# Substitutions in a nanobody against a DUF86 domain-containing protein

The nanobody covers a mostly helical surface of its target, a DUF86 domain-containing protein. One part is a short, glycine-containing loop with its flanking helices, and the other is a helical stretch that mixes acidic, basic and hydrophobic side chains.

Target sequence: MSERGDVPALKDIVEAINRVQRYIGTMGLSEFLENTEKQDAVARNLGVIGEAVKKISPEFRRKHSEIEWTQMAGFRDKIVHDYYGVNLKILWDVILEKLPGLKDQVTTLLDEAAD

Starting binder sequence: EVQLVESGGGLVQPGGSLRLSCAASGFTFDDFWMSWVRQAPGKGLEWIGRILTTGSTKYNPSLKSLVTISRDNSKNTLYLQMNSLRAEDTATYYCARLRGVQTTDPLLNAEYWGQGTTVTVSS

Predicted complex (target, then binder):
Amino acid sequence: MSERGDVPALKDIVEAINRVQRYIGTMGLSEFLENTEKQDAVARNLGVIGEAVKKISPEFRRKHSEIEWTQMAGFRDKIVHDYYGVNLKILWDVILEKLPGLKDQVTTLLDEAAD
Amino acid sequence: EVQLVESGGGLVQPGGSLRLSCAASGFTFDDFWMSWVRQAPGKGLEWIGRILTTGSTKYNPSLKSLVTISRDNSKNTLYLQMNSLRAEDTATYYCARLRGVQTTDPLLNAEYWGQGTTVTVSS
């Protein structure tokens, strides 16, 4: 199945999500806003997600259109184009809320490809 | 010393309304997502909903028309408004502070819990 050719990109997505979640750990929003090192690390991994989505075949993405591929690819651009804490607060709520569901969706696709 | 203290429970007649409060201390309330969870006697935990730092809410679909979650960050207080109460809404109601790392199981996202406040719906 062509799904096996997309597996490396799917794995990159899951790993990058895991890294973002690990970097956030137990910190609250104010601590994140004061930690430019963590902000940079999160932004880098959102970029990794975006690049991985672009490597997934268009046919595979159309087959699994329930996944917000375009939104996922745009996560890093949201950070880069926005300055100061207001935009990071919105990013905190929107992106971090969506990551667990996206990870579950992509993990399901990986499990199906292994079958 | 994270503390969450629920109040406003009590006996209410079917069809009635209640507003529960949760007073938060020991952390920067504004920074955290919060949720309400309930447990009916002899039953498991049931997620009610959660509220983000921006005030955005999401609810258990089976309860969505009956409840409203709000927060007042200036008072470090979380609220649960319940309307049209029924006997099956009898439960202990807990507020929870959600962990930063989230899962798709909303009950697993709760990191710190209050002691609960009991609501009894009975004629």

All structures and outcomes here are computed, and none is a laboratory measurement. Residues are numbered sequentially along each chain, without an antibody numbering scheme. Each mutant is made from the current lead, the best binder design so far.

## G100P

Binder G100, in CDR3, only grazes target I24 and G25. Does G100P damage the interface?

Result: No, it likely benefits binding, and the mutant becomes the current lead. The proline rests against target T26 and W92. Its ring probably adds nonpolar contact while stiffening the loop.

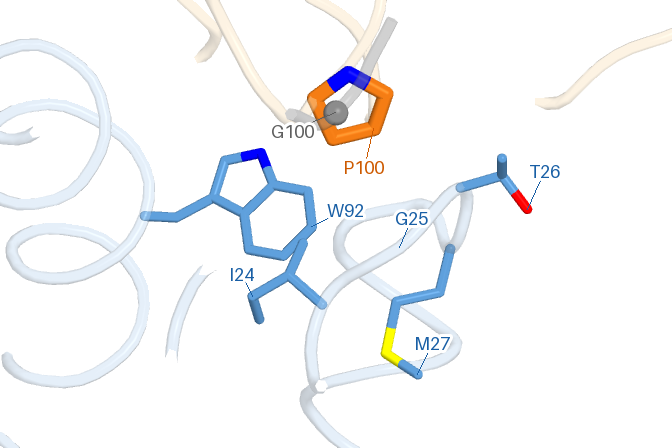
G100P, with the old residue gray, the new one orange, and target I24, G25, T26, M27 and W92 blue. Dashes in these pictures mark polar contacts in a single prediction; a bond that most other predictions lack is treated as absent in the text.

## P100Y

Binder P100 now lies against target T26 and W92. Does P100Y strengthen or weaken the complex?

Result: It is predicted to weaken it greatly, so proline stays. Tyrosine meets target Q21 and I24 instead, while binder V101 leaves target Q21, I24 and G25 for target P100. The bulky ring seems to displace the loop.

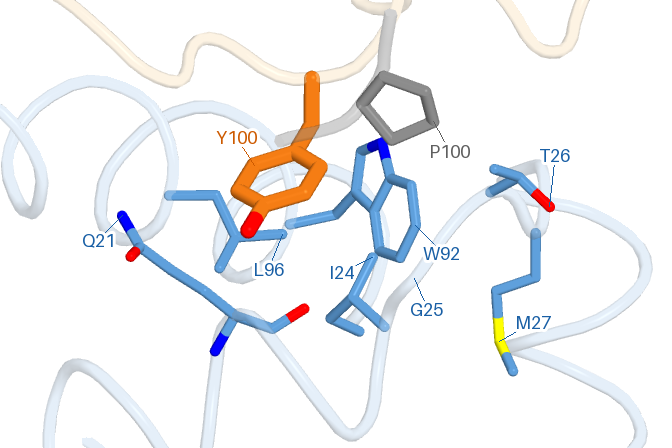
P100Y beside target Q21, I24, T26 and W92.

## D31L

In CDR1, binder D31 contacts target G28, L29 and S30, hydrogen bonding to both the side chain and backbone of S30. Would you expect D31L to help the binder engage?

Result: No, it should hinder engagement severely, and it is dropped. The mutant cannot be placed reliably on the target. Leucine's side chain forms no hydrogen bonds, so a polar anchor is probably lost.

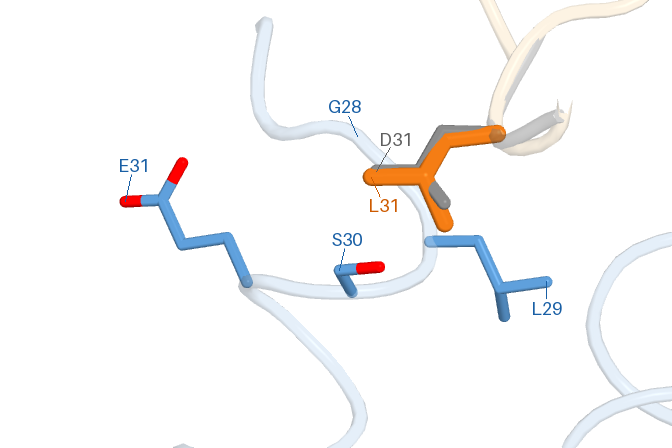
D31L laid onto the earlier design's pose, near target G28, L29, S30 and E31.

## T53Y

Binder T53, in CDR2, hydrogen bonds to target D93 through its backbone and its hydroxyl. Does T53Y make the binder stick better?

Result: No, predicted binding is far worse, and threonine stays. No dependable bound arrangement emerges. Tyrosine also has a hydroxyl, but presumably holds it too far out to reach the same carboxylate.

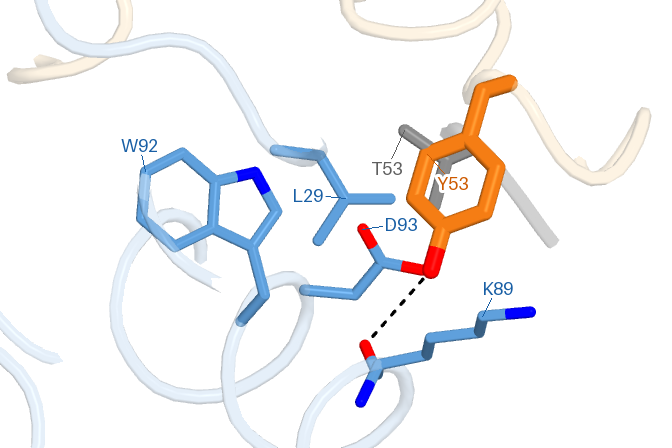
T53Y with target L29, K89, W92 and D93.

## F32Q

Binder F32, in CDR1, lies against target G28. Does the binder bind better with F32Q?

Result: No, it is expected to bind much worse, and the current lead stands. The mutant's position on the target is uncertain. Glycine leaves its backbone exposed, and a flat aromatic ring may cover it better than a flexible amide can.

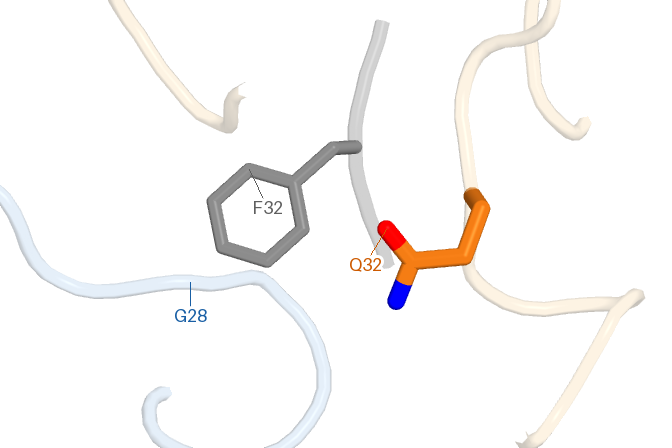
F32Q next to target G28.

## V101P

Binder V101, in CDR3, touches target Q21, I24 and G25. Does V101P damage the interface?

Result: No, binding likely benefits, and the current lead becomes G100P/V101P. The new proline meets target P100. Binder R99 gains contact with target T26, binder P100 reaches target I24, and binder D31 adds a backbone-to-backbone hydrogen bond with target L29. Consecutive prolines may hold CDR3 in a shape that also seats CDR1 well.

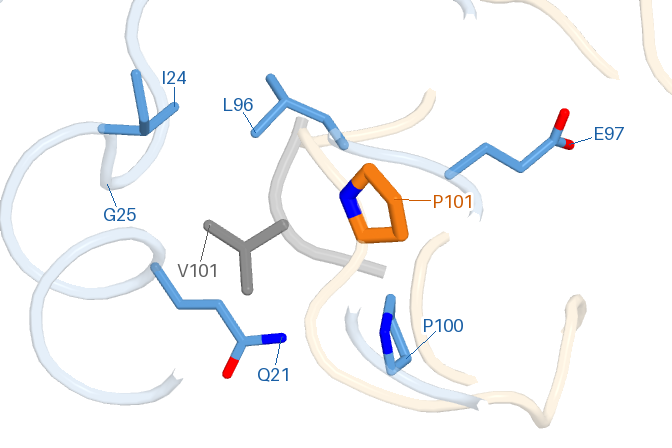
V101P among target Q21, I24, G25, L96 and P100.

## F32M

Binder F32 still covers target G28. Does F32M, which keeps the position hydrophobic, strengthen or weaken the complex?

Result: It weakens the modelled complex sharply and is discarded. Methionine hardly reaches target G28, binder D31 loses its backbone bond to target L29, and binder E111 parts from target T26. Hydrophobicity without the ring's shape appears insufficient.

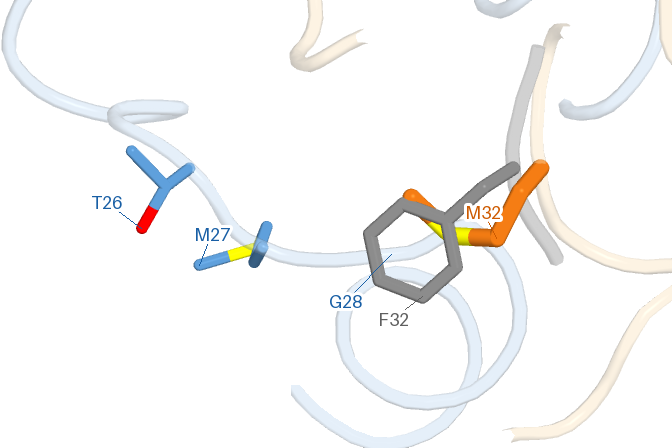
F32M beside target T26, M27 and G28.

## W33F

Binder W33, in CDR1, contacts target W92, D93 and E97 and hydrogen bonds to D93. Would you expect W33F to help engagement?

Result: No, predicted engagement is about the same, and the current lead is unchanged. Phenylalanine touches target D93 and L96 without the hydrogen bond, while binder T53 and T54 gain contacts with target K89 and I90, respectively. These gains may offset the losses, which include binder D31's backbone bond to target L29 and the CDR3 prolines' contacts with target W92 and P100.

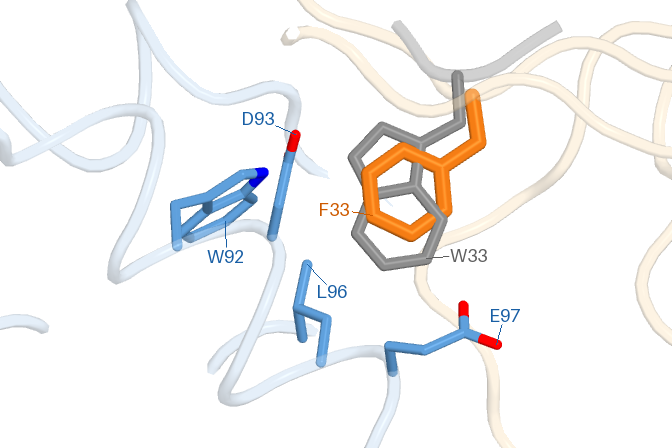
W33F with target W92, D93, L96 and E97.

## D31L on G100P/V101P

In the current lead, binder D31 has a backbone bond to target L29 on top of its original contacts with target G28, L29 and S30. Does D31L make this binder stick better?

Result: No, computed binding is again far worse, with no trustworthy placement, so aspartate stays. The second proline apparently cannot compensate for losing the hydrogen bonds to target S30.

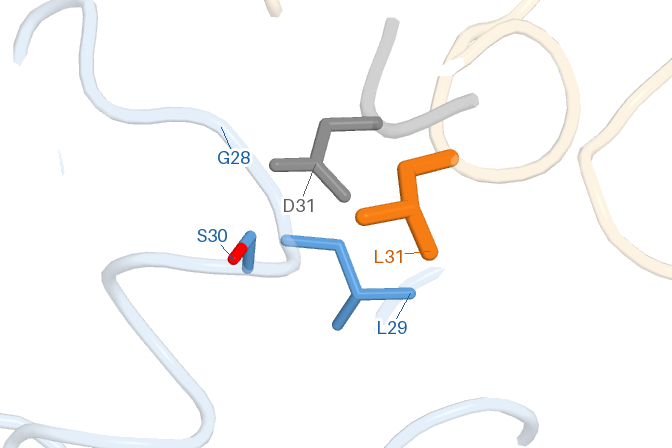
D31L near target G28, L29 and S30.

## L52H

Binder L52, in CDR2, leans on target D93. Does the binder bind better with L52H?

Result: No, it is predicted to bind worse, and leucine is kept. Histidine retains that contact and adds a hydrogen bond to target E97. Binder W33 and P101 shift onto target L96, leaving target W92 and P100, respectively. The contacts do not clearly explain the decline, though partly burying a polar ring may cost more than the bond returns.

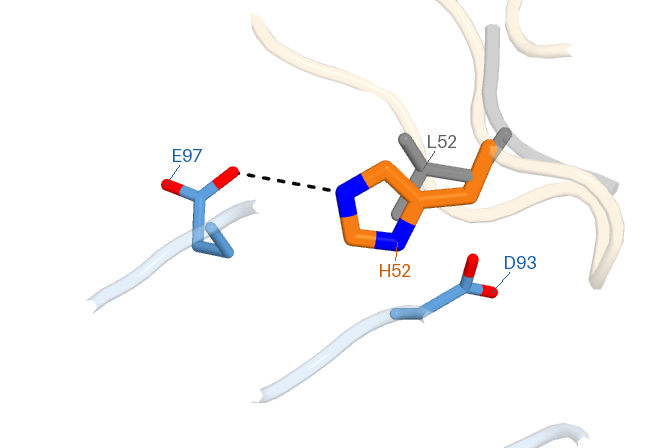
L52H beside target D93 and E97.

## P100L

Binder P100 sits against target I24, T26 and W92. Does P100L damage the interface?

Result: Yes, binding likely suffers badly, and the mutant is set aside. Leucine still touches target I24 and W92 but misses T26. Binder R99 also leaves target T26, binder P101 leaves target P100, and binder D31 loses its backbone bond to target L29. This suggests that proline's backbone constraint matters beyond its nonpolar surface.

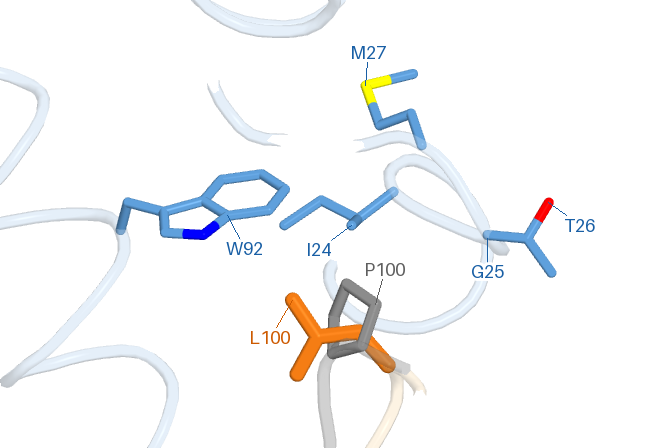
P100L among target I24, T26 and W92.

## P100G

P100G removes the same ring from target I24, T26 and W92, restoring the starting residue while binder P101 remains. Does it strengthen or weaken the complex?

Result: It should weaken it greatly, so both prolines stay. Glycine makes no lasting contact, and binder R99 and E111 lose target T26, although binder P101 picks up target Q21 and L96. The neighbouring proline seems unable to replace the packing and rigidity at position 100.

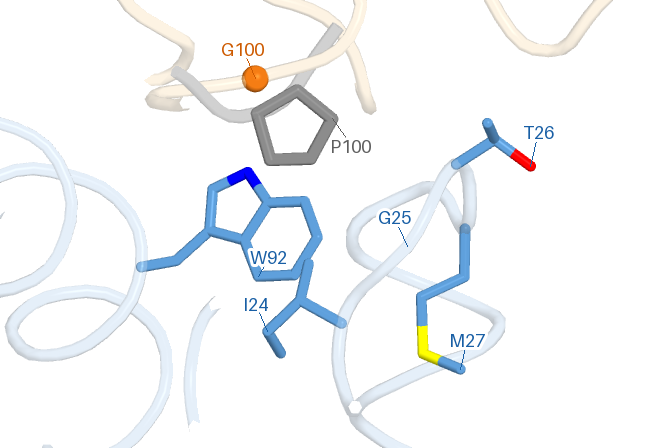
P100G with target I24, G25, T26 and W92.

## F32T

F32T swaps the binder's ring over target G28 for a small, branched side chain. Would you expect it to help engagement?

Result: No, it should hinder engagement strongly, and phenylalanine remains. Threonine has no stable contact with the target. Binder T53 gains packing against target D93, but binder D31 loses target G28 and its bonds to the backbones of target L29 and S30. The ring probably helps position its neighbour.

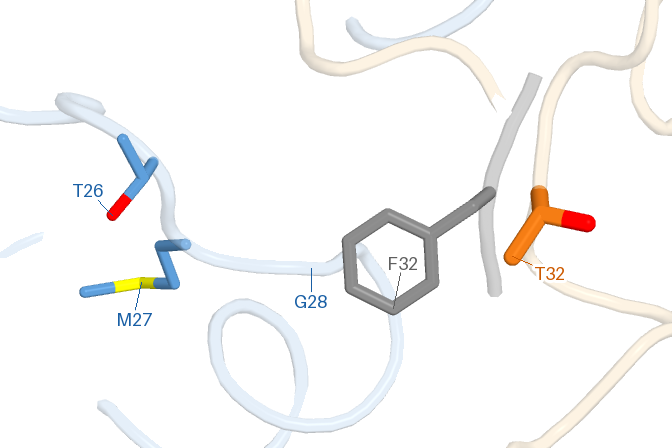
F32T near target T26, M27 and G28.

## T28I/W33F/Q102L

Binder T28, in CDR1, has no persistent target contact. Binder W33 touches target W92, D93 and E97, and binder Q102, in CDR3, hydrogen bonds to the backbone of target Q21. Does T28I/W33F/Q102L make the binder stick better?

Result: No, predicted binding is far worse, and the combination is dropped. Binder I28 brushes target S30, and F33 meets target D93 and L96. Binder L102 contacts target E97 and forms a backbone bond with target L96. Despite some new packing elsewhere, binder D31, F32 and R99 each lose an interaction in or beside the target's loop. Since W33F alone is neutral, losing the glutamine's bond is a plausible cause, but Q102L is not tested separately.

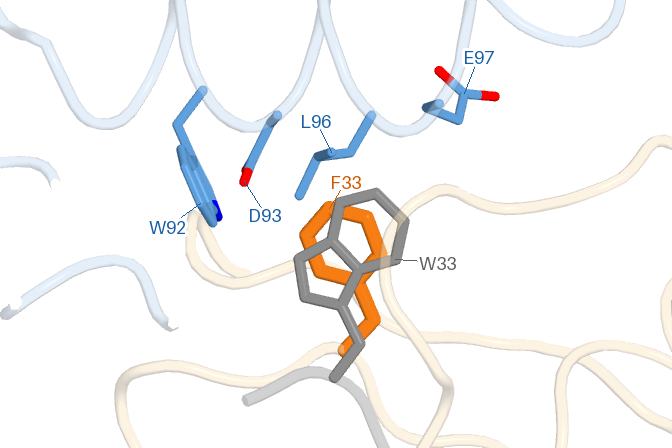
The W33F substitution of this mutant, with target W92, D93, L96 and E97.

## W33D

Binder W33 lies across target W92, D93 and E97. Does the binder bind better with W33D?

Result: No, it is expected to bind far worse, and the current lead is retained. No convincing bound structure is found. Aspartate removes the aromatic surface and probably repels target D93 and E97.

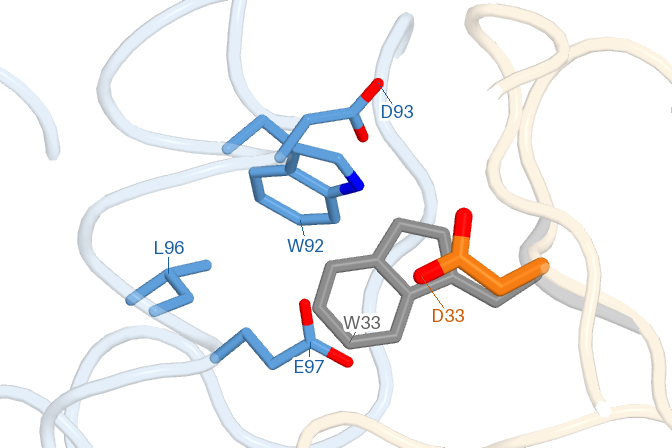
W33D laid onto the earlier design's pose, beside target W92, D93, L96 and E97.

## T28I/W33F/L98D

Neither binder T28 nor binder L98, in CDR3, touches the target consistently, whereas W33 contacts target W92, D93 and E97. Does T28I/W33F/L98D damage the interface?

Result: No, it likely benefits binding, and this mutant becomes the current lead. Binder I28 skims target S30, F33 rests on target D93 and L96, and D98 makes no lasting contact. Both CDR3 prolines move onto target L96, giving up target W92 and P100. Binder Q102 adds a backbone hydrogen bond to target Q21, while binder R99 leaves target T26. L98D may reshape CDR3 indirectly, but no single substitution can be credited.

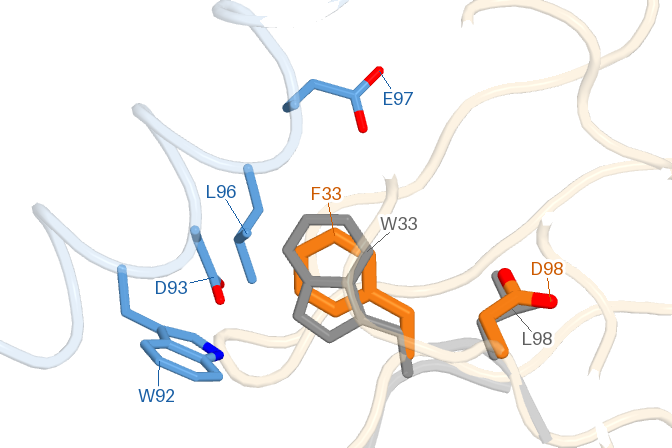
W33F and L98D with target W92, D93, L96 and E97.

## T28I/W33F/L98D/G100P/V101P

The best design overall carries these five substitutions. It is predicted to bind far better than the starting nanobody, and its interface is modelled with confidence.

Final binder sequence: EVQLVESGGGLVQPGGSLRLSCAASGFIFDDFFMSWVRQAPGKGLEWIGRILTTGSTKYNPSLKSLVTISRDNSKNTLYLQMNSLRAEDTATYYCARDRPPQTTDPLLNAEYWGQGTTVTVSS

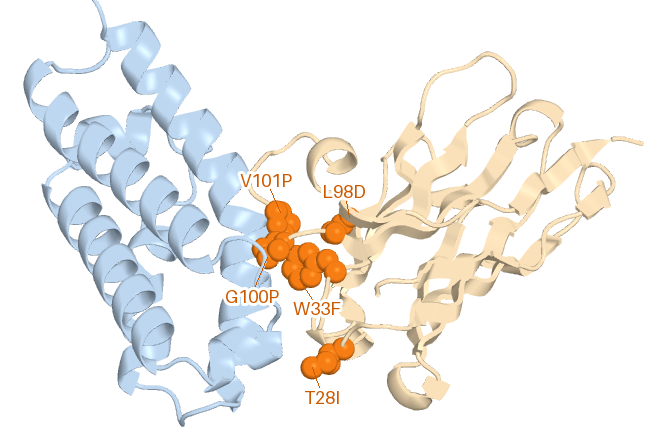
The final complex, with the target pale blue, the binder pale orange, and side chains that differ from the start as orange spheres.

Around target G28 to S30, the predictions favor a hydrogen-bonding aspartate at binder position 31 and a phenylalanine ring at 32. Near target D93 and E97, they favor an aromatic residue at binder position 33, either tryptophan or phenylalanine, with leucine at 52 and a short hydroxyl side chain at 53. Binder T54 also bonds to target D93, binder R50 and K58 form salt bridges with target E97, and binder T104 bonds to target D104, though no mutant tests these positions.

In CDR3, the predictions favor prolines at 100 and 101, which together cover target I24, T26 and L96, with glutamine kept at 102 to bond with target Q21. Binder I28 and D98 are supported only in combination with F33. The binder substitutions they disfavor are leucine at 31, nonaromatic residues at 32, an acid at 33, histidine at 52, a bulky ring at 53, and every replacement tried for proline at 100.